Designing a nanobody against CinA

The target is competence/damage-inducible protein CinA, possibly a single domain of it: MTHFCETLANAVLKVCRERNLLLTTVESCTGGLIAANLTSIAGSSDVFDCGFIVYSNESKTNLVGVSPELIKTYKSVSKEVAIAMAEGGLKYSRASISVAVTGIAGPGGAYLDQPVGLVHCATAYKKHATMHQEMRFGNSDRNVIRHMTVENALNLILKYFE

The starting nanobody, numbered sequentially rather than by an antibody scheme: QVQLQESGGGLVQPGGSLRLSCAASGDDFSRYYMGWYRQAPGHQRELVAVKILREFDYYTESVKGRFTISRDNARKMVYLQMNSLKPEDTAVYYCNAYRKFTIFPFREAYRYWGQGTQVTVSS

The two are predicted to dock like this:
Amino acid sequence: MTHFCETLANAVLKVCRERNLLLTTVESCTGGLIAANLTSIAGSSDVFDCGFIVYSNESKTNLVGVSPELIKTYKSVSKEVAIAMAEGGLKYSRASISVAVTGIAGPGGAYLDQPVGLVHCATAYKKHATMHQEMRFGNSDRNVIRHMTVENALNLILKYFE
Amino acid sequence: QVQLQESGGGLVQPGGSLRLSCAASGDDFSRYYMGWYRQAPGHQRELVAVKILREFDYYTESVKGRFTISRDNARKMVYLQMNSLKPEDTAVYYCNAYRKFTIFPFREAYRYWGQGTQVTVSS
Repeated sequence: MTHFCETLANAVLKVCRERNLLLTTVESCTGGLIAANLTSIAGSSDVFDCGFIVYSNESKTNLVGVSPELIKTYKSVSKEVAIAMAEGGLKYSRASISVAVTGIAGPGGAYLDQPVGLVHCATAYKKHATMHQEMRFGNSDRNVIRHMTVENALNLILKYFE
Repeated sequence: QVQLQESGGGLVQPGGSLRLSCAASGDDFSRYYMGWYRQAPGHQRELVAVKILREFDYYTESVKGRFTISRDNARKMVYLQMNSLKPEDTAVYYCNAYRKFTIFPFREAYRYWGQGTQVTVSS
């Protein structure tokens, strides 16, 4: 975890705590790193409800209710699937806010118009519009892509409170 | 593409106060988290404070309750009010801009630094 990721994680936990909000993560390409950055902060249990690691397409359906038809149509690394993952995170947890990421950390896994470094992030917040951010990190190192994804996921949560 | 210029450093007695200022120019100020770092001789640069949200700031533990960061978006200014200064606060203080969303992680394109301003708390 970078020092700045820790700062962003603290900000997320503080803003959620002060508003009595619970937060859930739905992670594919980051493998649980968003949850790990949040839970590395003492007292995070006041805010963090749970984290789903939905690495396979089947787990996206079985754990957070993403339609198999949606995955077939748009593929797992897409705006539509990221949004469905975030909204599923709300539905299948106690959280008021959910953040989801799906992407291609590389070095392999590129497919047609889905290059290495393509990541979709979405946040869902009860009574608010679901937000989405597409990120294109290029053919960077796998760990760099995953780390930058964590940072941008935390930023997208904070955007609700600007 | 962001230029940062610090000012307001100086020599102060223990228990005294200083106010650091940082003027930003170049790029859209709203795209950046603004913060202060410091570096004492023989130490690595460390985060002191960062303005995350209008209502929420982060402070390193050693300065909490003594230092206050503030931000004026209209004037593209960020400030660090330093009260109850201690000899261990002696350092070069750097203004920092950190881009909120990083689409392409190259080099230092998403982090910008000022030249620094010296703060000396004489014991």

Every structure and binding outcome here comes from computation, not from experiment.

1. What does Ile103Leu do in the binder's CDR3 loop, where isoleucine grazes target Arg136 and Phe137? Prediction: computed binding holds level, and Ile103 stays. Leucine rests against target Gln133 and forms a backbone hydrogen bond with Arg136, but these added contacts bring no clear benefit.

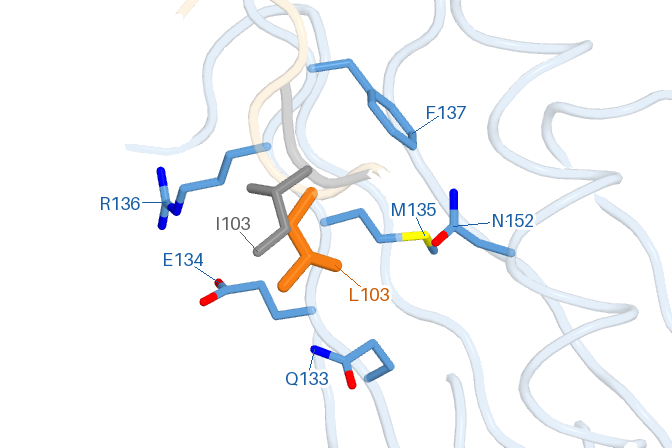
Ile103Leu near target Gln133, Arg136 and Phe137, with the old side chain gray, the new one orange and target residues blue. Only one of the repeated predictions is pictured each time, with dashes for its possible hydrogen bonds; the text counts only contacts that most of the models share.

2. In CDR2, binder Ile52 touches target Thr7, Ala11 and Leu158, while binder Phe56 lies along target Lys14, Val15, Glu18 and Arg19. What follows from Ile52Gln with Phe56Leu? Prediction: the pair scores far below the start and is dropped. The nanobody can no longer be placed reliably. A polar amide and a smaller side chain may spoil hydrophobic packing on the target's helices, though their effects cannot be separated.

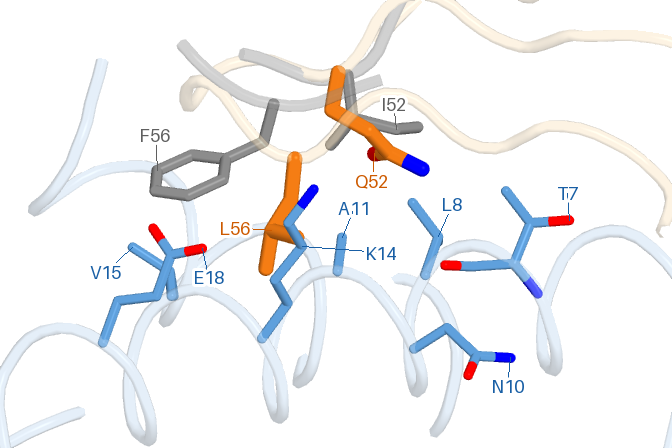
Ile52Gln and Phe56Leu overlaid on the earlier pose, near target Thr7, Ala11, Lys14 and Val15.

3. Binder Glu55 in CDR2 forms a salt bridge with target Arg19. In CDR3, Tyr98 contacts target Phe4 and hydrogen bonds to Glu151, and binder Phe104 brushes target Arg136 and Phe137. How do Glu55Asp, Tyr98Asn and Phe104Tyr fare together? Prediction: the modelled interaction is about as strong, and none is kept. The salt bridge and hydrogen bond disappear, while Asn98 still meets target Phe4 and Tyr104 leans on target Arg136. Gains and losses may cancel.

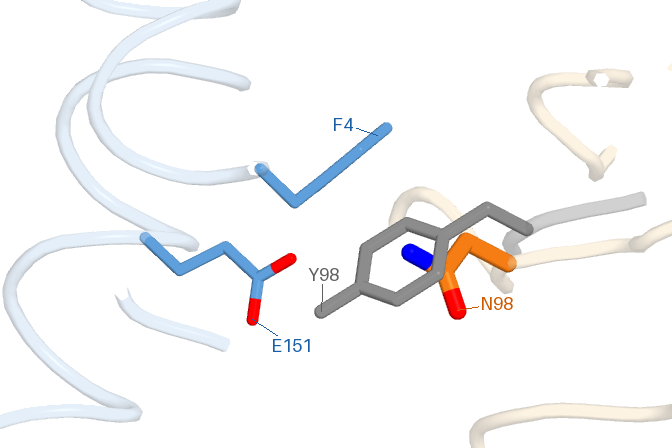
Tyr98Asn beside target Phe4 and Glu151.

4. What if Tyr98Arg alone replaces the tyrosine that touches target Phe4 and Glu151? Prediction: computed binding goes up, making this the best design so far. Arginine keeps the Phe4 contact and forms a salt bridge with Glu151. Its long, positively charged side chain probably suits a spot where an aromatic ring adjoins an acid, although contacts also shift elsewhere.

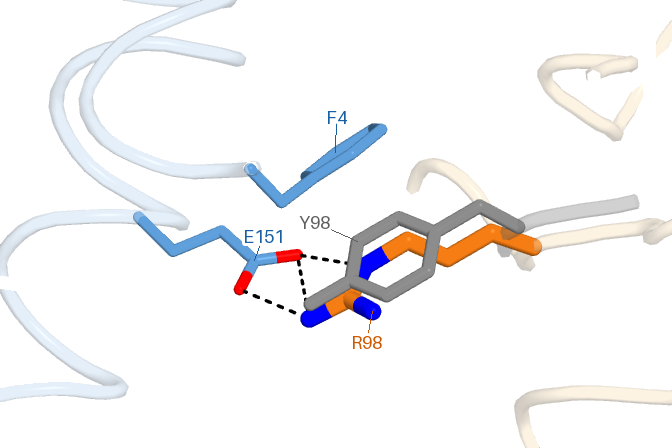
Tyr98Arg beside target Phe4 and Glu151.

5. With binder Arg98 now against target Phe4 and paired with Glu151, what does Arg98Asn do? Prediction: the modelled interaction gets much weaker, so arginine stays. Asparagine reaches only Phe4, and the lost charge pair is the likely cost. Its milder showing in step 3 comes against tyrosine and alongside other substitutions.

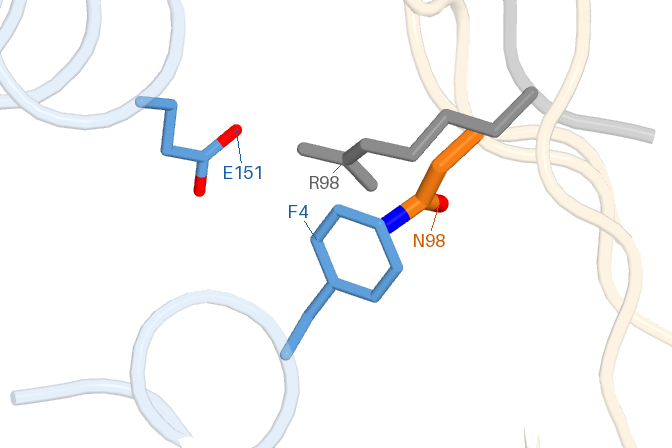
Arg98Asn beside target Phe4 and Glu151.

6. Binder Tyr33 in CDR1 sits against target Phe4, Leu8 and Asn155, hydrogen bonding to the last. How does Tyr33His compare? Prediction: it scores above the best design so far and is carried forward. Histidine retains the Phe4 and Leu8 contacts and the hydrogen bond, while binder Lys100 and Phe101 gain contacts with target Asn152. The smaller ring may let CDR3 settle more snugly against that helix.

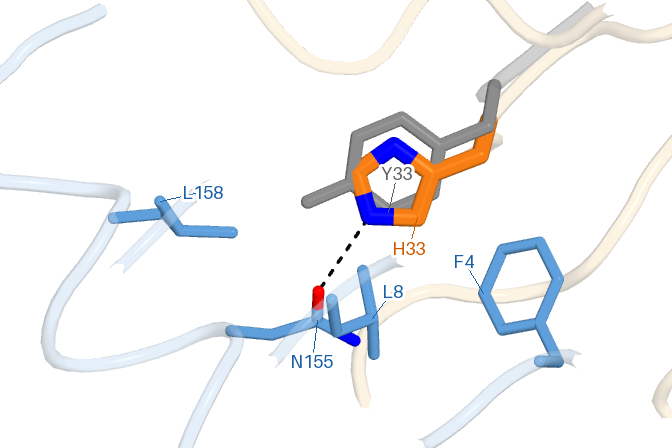
Tyr33His among target Phe4, Leu8, Asn155 and Leu158.

7. What comes of Leu53Pro in CDR2, where leucine touches target Leu158, Phe161 and Glu162? Prediction: computed binding falls sharply, and leucine is retained. No dependable arrangement of the complex emerges. Proline has less hydrophobic reach and restricts the backbone, either of which could unsettle the loop.

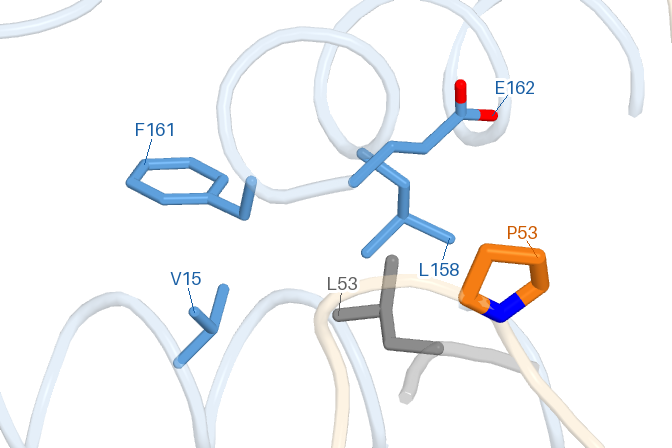
Leu53Pro overlaid on the earlier pose, near target Leu158, Phe161 and Glu162.

8. In CDR3, Phe104 only skims target Arg136, and binder Pro105 has no consistent partner. What is the effect of Phe104Gly with Pro105Asn? Prediction: the modelled interaction gets stronger, and both are kept. Glycine likewise skims Arg136 and asparagine finds no lasting contact, so the contacts do not explain the gain. A change in loop flexibility is one possibility.

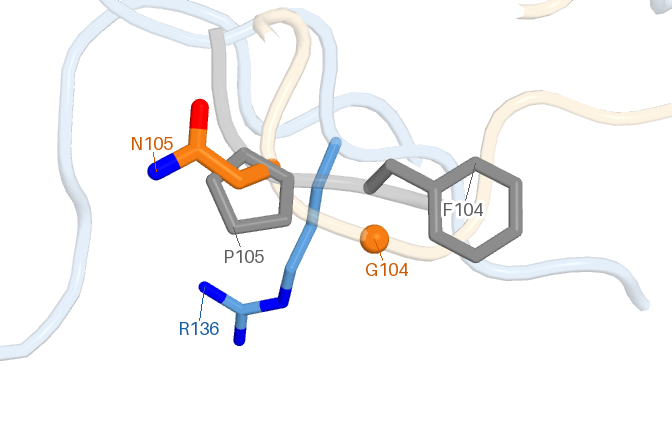
Phe104Gly and Pro105Asn near target Arg136.

9. Does Ile103Thr matter, given that this CDR3 isoleucine lightly touches target Gln133, Glu134 and Arg136? Prediction: computed binding is essentially unchanged, and the substitution is not adopted here. Threonine makes the same faint contacts, suggesting that little depends on this side chain.

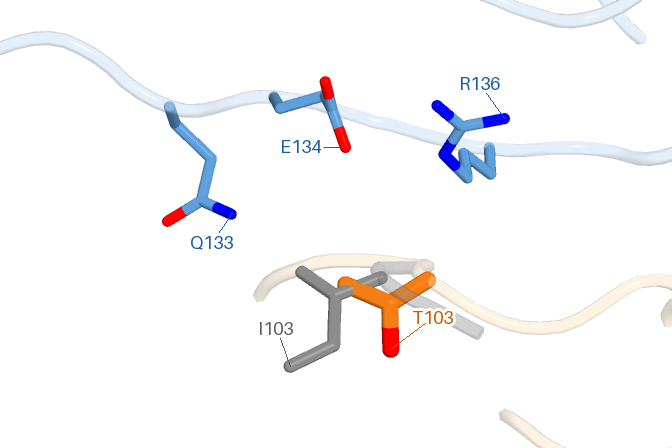
Ile103Thr near target Gln133, Glu134 and Arg136.

10. Binder Lys100 makes a backbone hydrogen bond to target Asn155 and a salt bridge with Glu162. Its CDR3 neighbor Phe101 covers target Gln133, Asn152, Asn155 and Leu156. What happens with Lys100Pro and Phe101Gly? Prediction: the variant scores below the best design so far and is set aside. The nanobody shifts, with proline against target Phe4, Glu151, Asn152 and Asn155, and the glycine backbone bonded to Asn152. Losing the aromatic ring and the salt bridges of binder Lys100 and Arg98 probably outweighs these contacts.

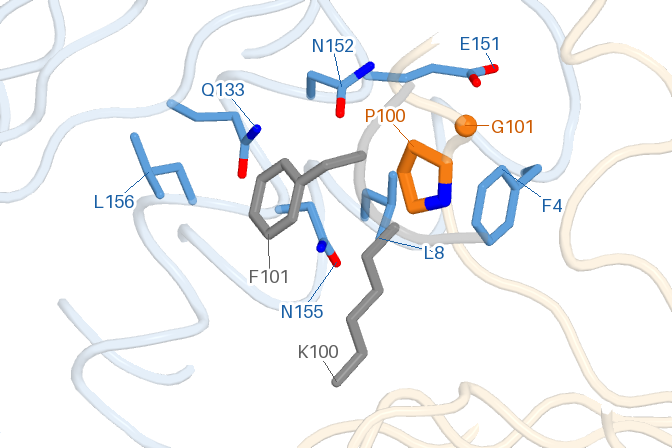
Lys100Pro and Phe101Gly among target Phe4, Gln133, Glu151, Asn152 and Asn155.

11. Binder Ile52 now nestles against target Phe4, Thr7, Leu8 and Ala11, and binder Lys100 engages target Asn155 and Glu162. Where do Ile52Pro and Lys100Tyr lead? Prediction: computed binding goes down steeply, and neither is kept. The variant's position on the target is uncertain. Proline may distort CDR2 and tyrosine cannot supply lysine's charge, but either or both could be responsible.

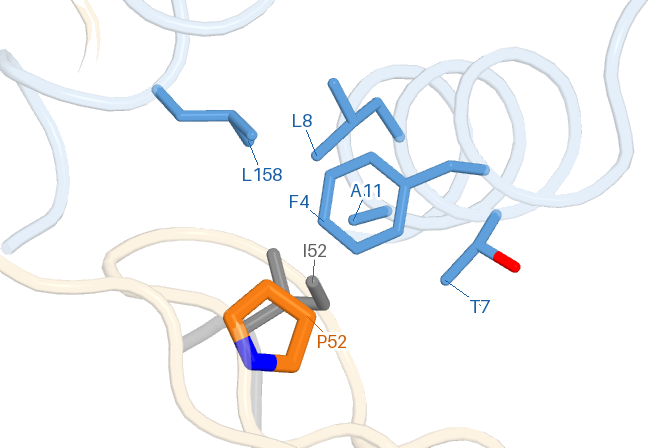
Ile52Pro overlaid on the earlier pose, near target Phe4, Thr7, Leu8 and Ala11.

12. How does the binder respond to Ile52Ala, Phe56Leu and Thr102Ser? The isoleucine covers that same helical patch, and the phenylalanine meets target Asn10, Ala11 and Lys14. The CDR3 threonine touches target Phe137 and bonds through its backbone to Arg136 and Asn152. Prediction: the trio scores far below the best design so far and is discarded. There is no trustworthy pose to inspect, but all three side chains shrink, which plausibly leaves too little packing.

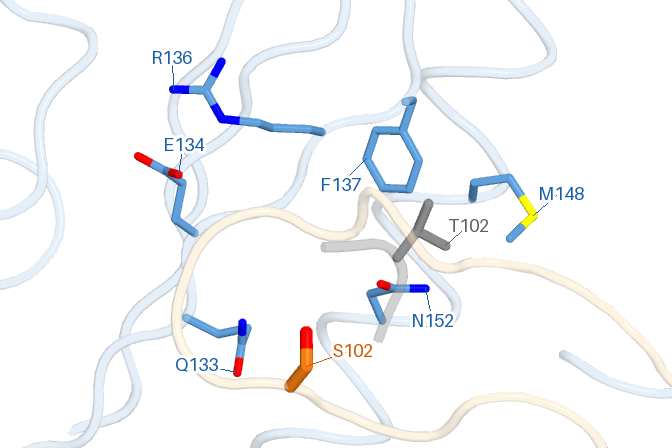
Thr102Ser overlaid on the earlier pose, near target Arg136, Phe137 and Asn152.

13. What about Phe56Tyr with Arg98Ser, changing the ring on target Asn10, Ala11 and Lys14 and the arginine on target Phe4 and Glu151? Prediction: modelled binding is much weaker, and both are left behind. Tyrosine lies on target Thr7, Asn10 and Ala11, while serine holds no stable contact. Step 5 makes the loss of arginine the likelier cause, though tyrosine may contribute.

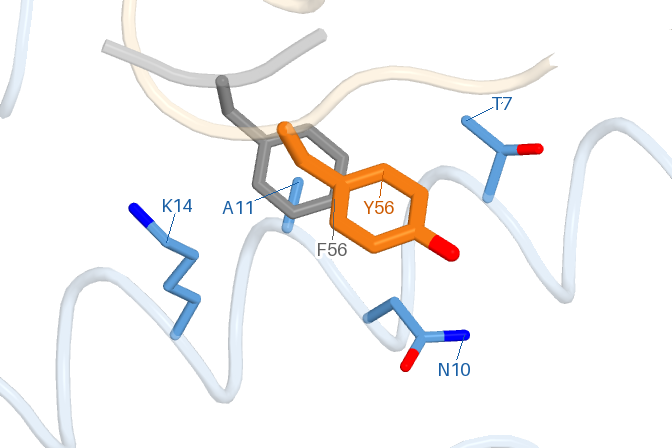
Phe56Tyr beside target Thr7, Asn10, Ala11 and Lys14.

14. In CDR2, Asp57 has no regular target partner and Tyr58 rests on target Thr7, while binder Ile103 grazes target Gln133, Glu134 and Arg136. What do Asp57Ser, Tyr58Glu and Ile103Thr do together? Prediction: computed binding goes up, and all three are carried forward. Glutamate keeps the Thr7 contact and adds a hydrogen bond to it, while the other two gain no contacts. That bond may help, and step 9 points away from Ile103Thr, but neither CDR2 substitution is tested alone.

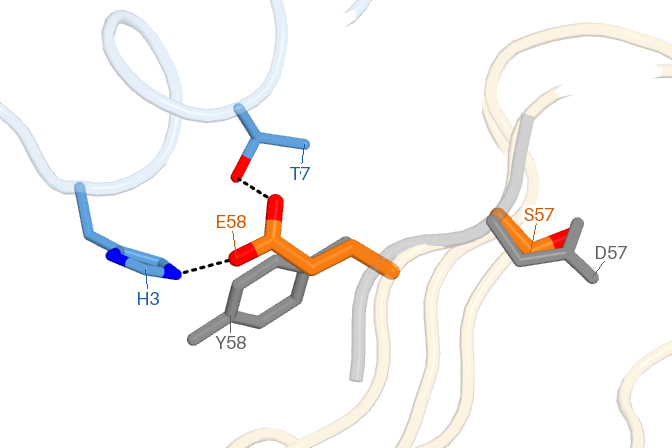
Asp57Ser and Tyr58Glu near target His3 and Thr7.

15. Binder Thr102 touches target Phe137 and hydrogen bonds to Arg136 and Asn152. What does Thr102Val change? Prediction: the two designs score about alike, so threonine stays. Similarly shaped valine preserves these contacts, probably because the hydrogen bonds use the backbone and need no hydroxyl.

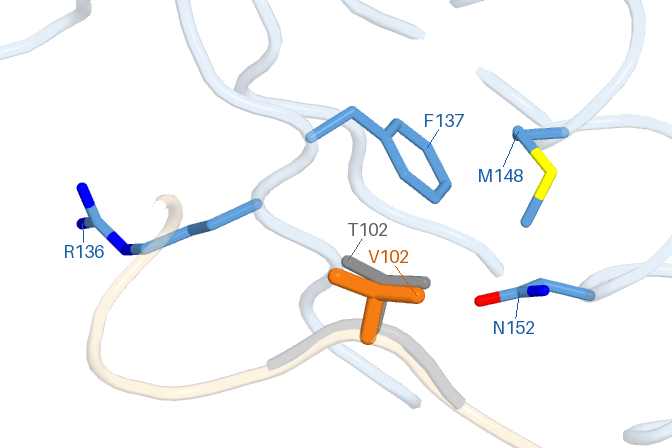
Thr102Val among target Arg136, Phe137, Met148 and Asn152.

The best design overall comes from step 14 and carries Tyr33His, Asp57Ser, Tyr58Glu, Tyr98Arg, Ile103Thr, Phe104Gly and Pro105Asn. Its predicted binding is far stronger than the starting design's, and its interface is modelled with confidence.

Final sequence: QVQLQESGGGLVQPGGSLRLSCAASGDDFSRYHMGWYRQAPGHQRELVAVKILREFSEYTESVKGRFTISRDNARKMVYLQMNSLKPEDTAVYYCNARRKFTTGNFREAYRYWGQGTQVTVSS

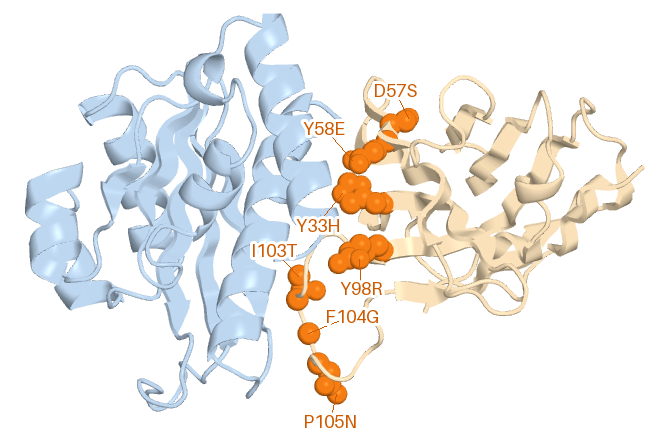
The final complex, with the target pale blue, the binder pale orange and side chains that differ from the start as orange spheres.

Against CinA, the predictions favor a binder that surrounds target Phe4 and pairs with nearby polar groups. That means a long, positive Arg98 for target Glu151 and a compact His33 ring that hydrogen bonds to target Asn155. In CDR2, they favor keeping hydrophobic Ile52, Leu53 and Phe56 against the target's helices, with Glu58 a plausible partner for target Thr7. In CDR3, positive Lys100 pairs with target Glu162, aromatic Phe101 supplies packing, and position 102 accepts threonine or valine. Binder position 103 is tolerant, and Gly104 with Asn105 is favored as a pair.

The predictions argue against a short side chain at binder position 98 and proline at 53. On the evidence of combined substitutions only, they also disfavor making Ile52 polar, small or proline, shrinking Phe56, and giving up Lys100 or Phe101.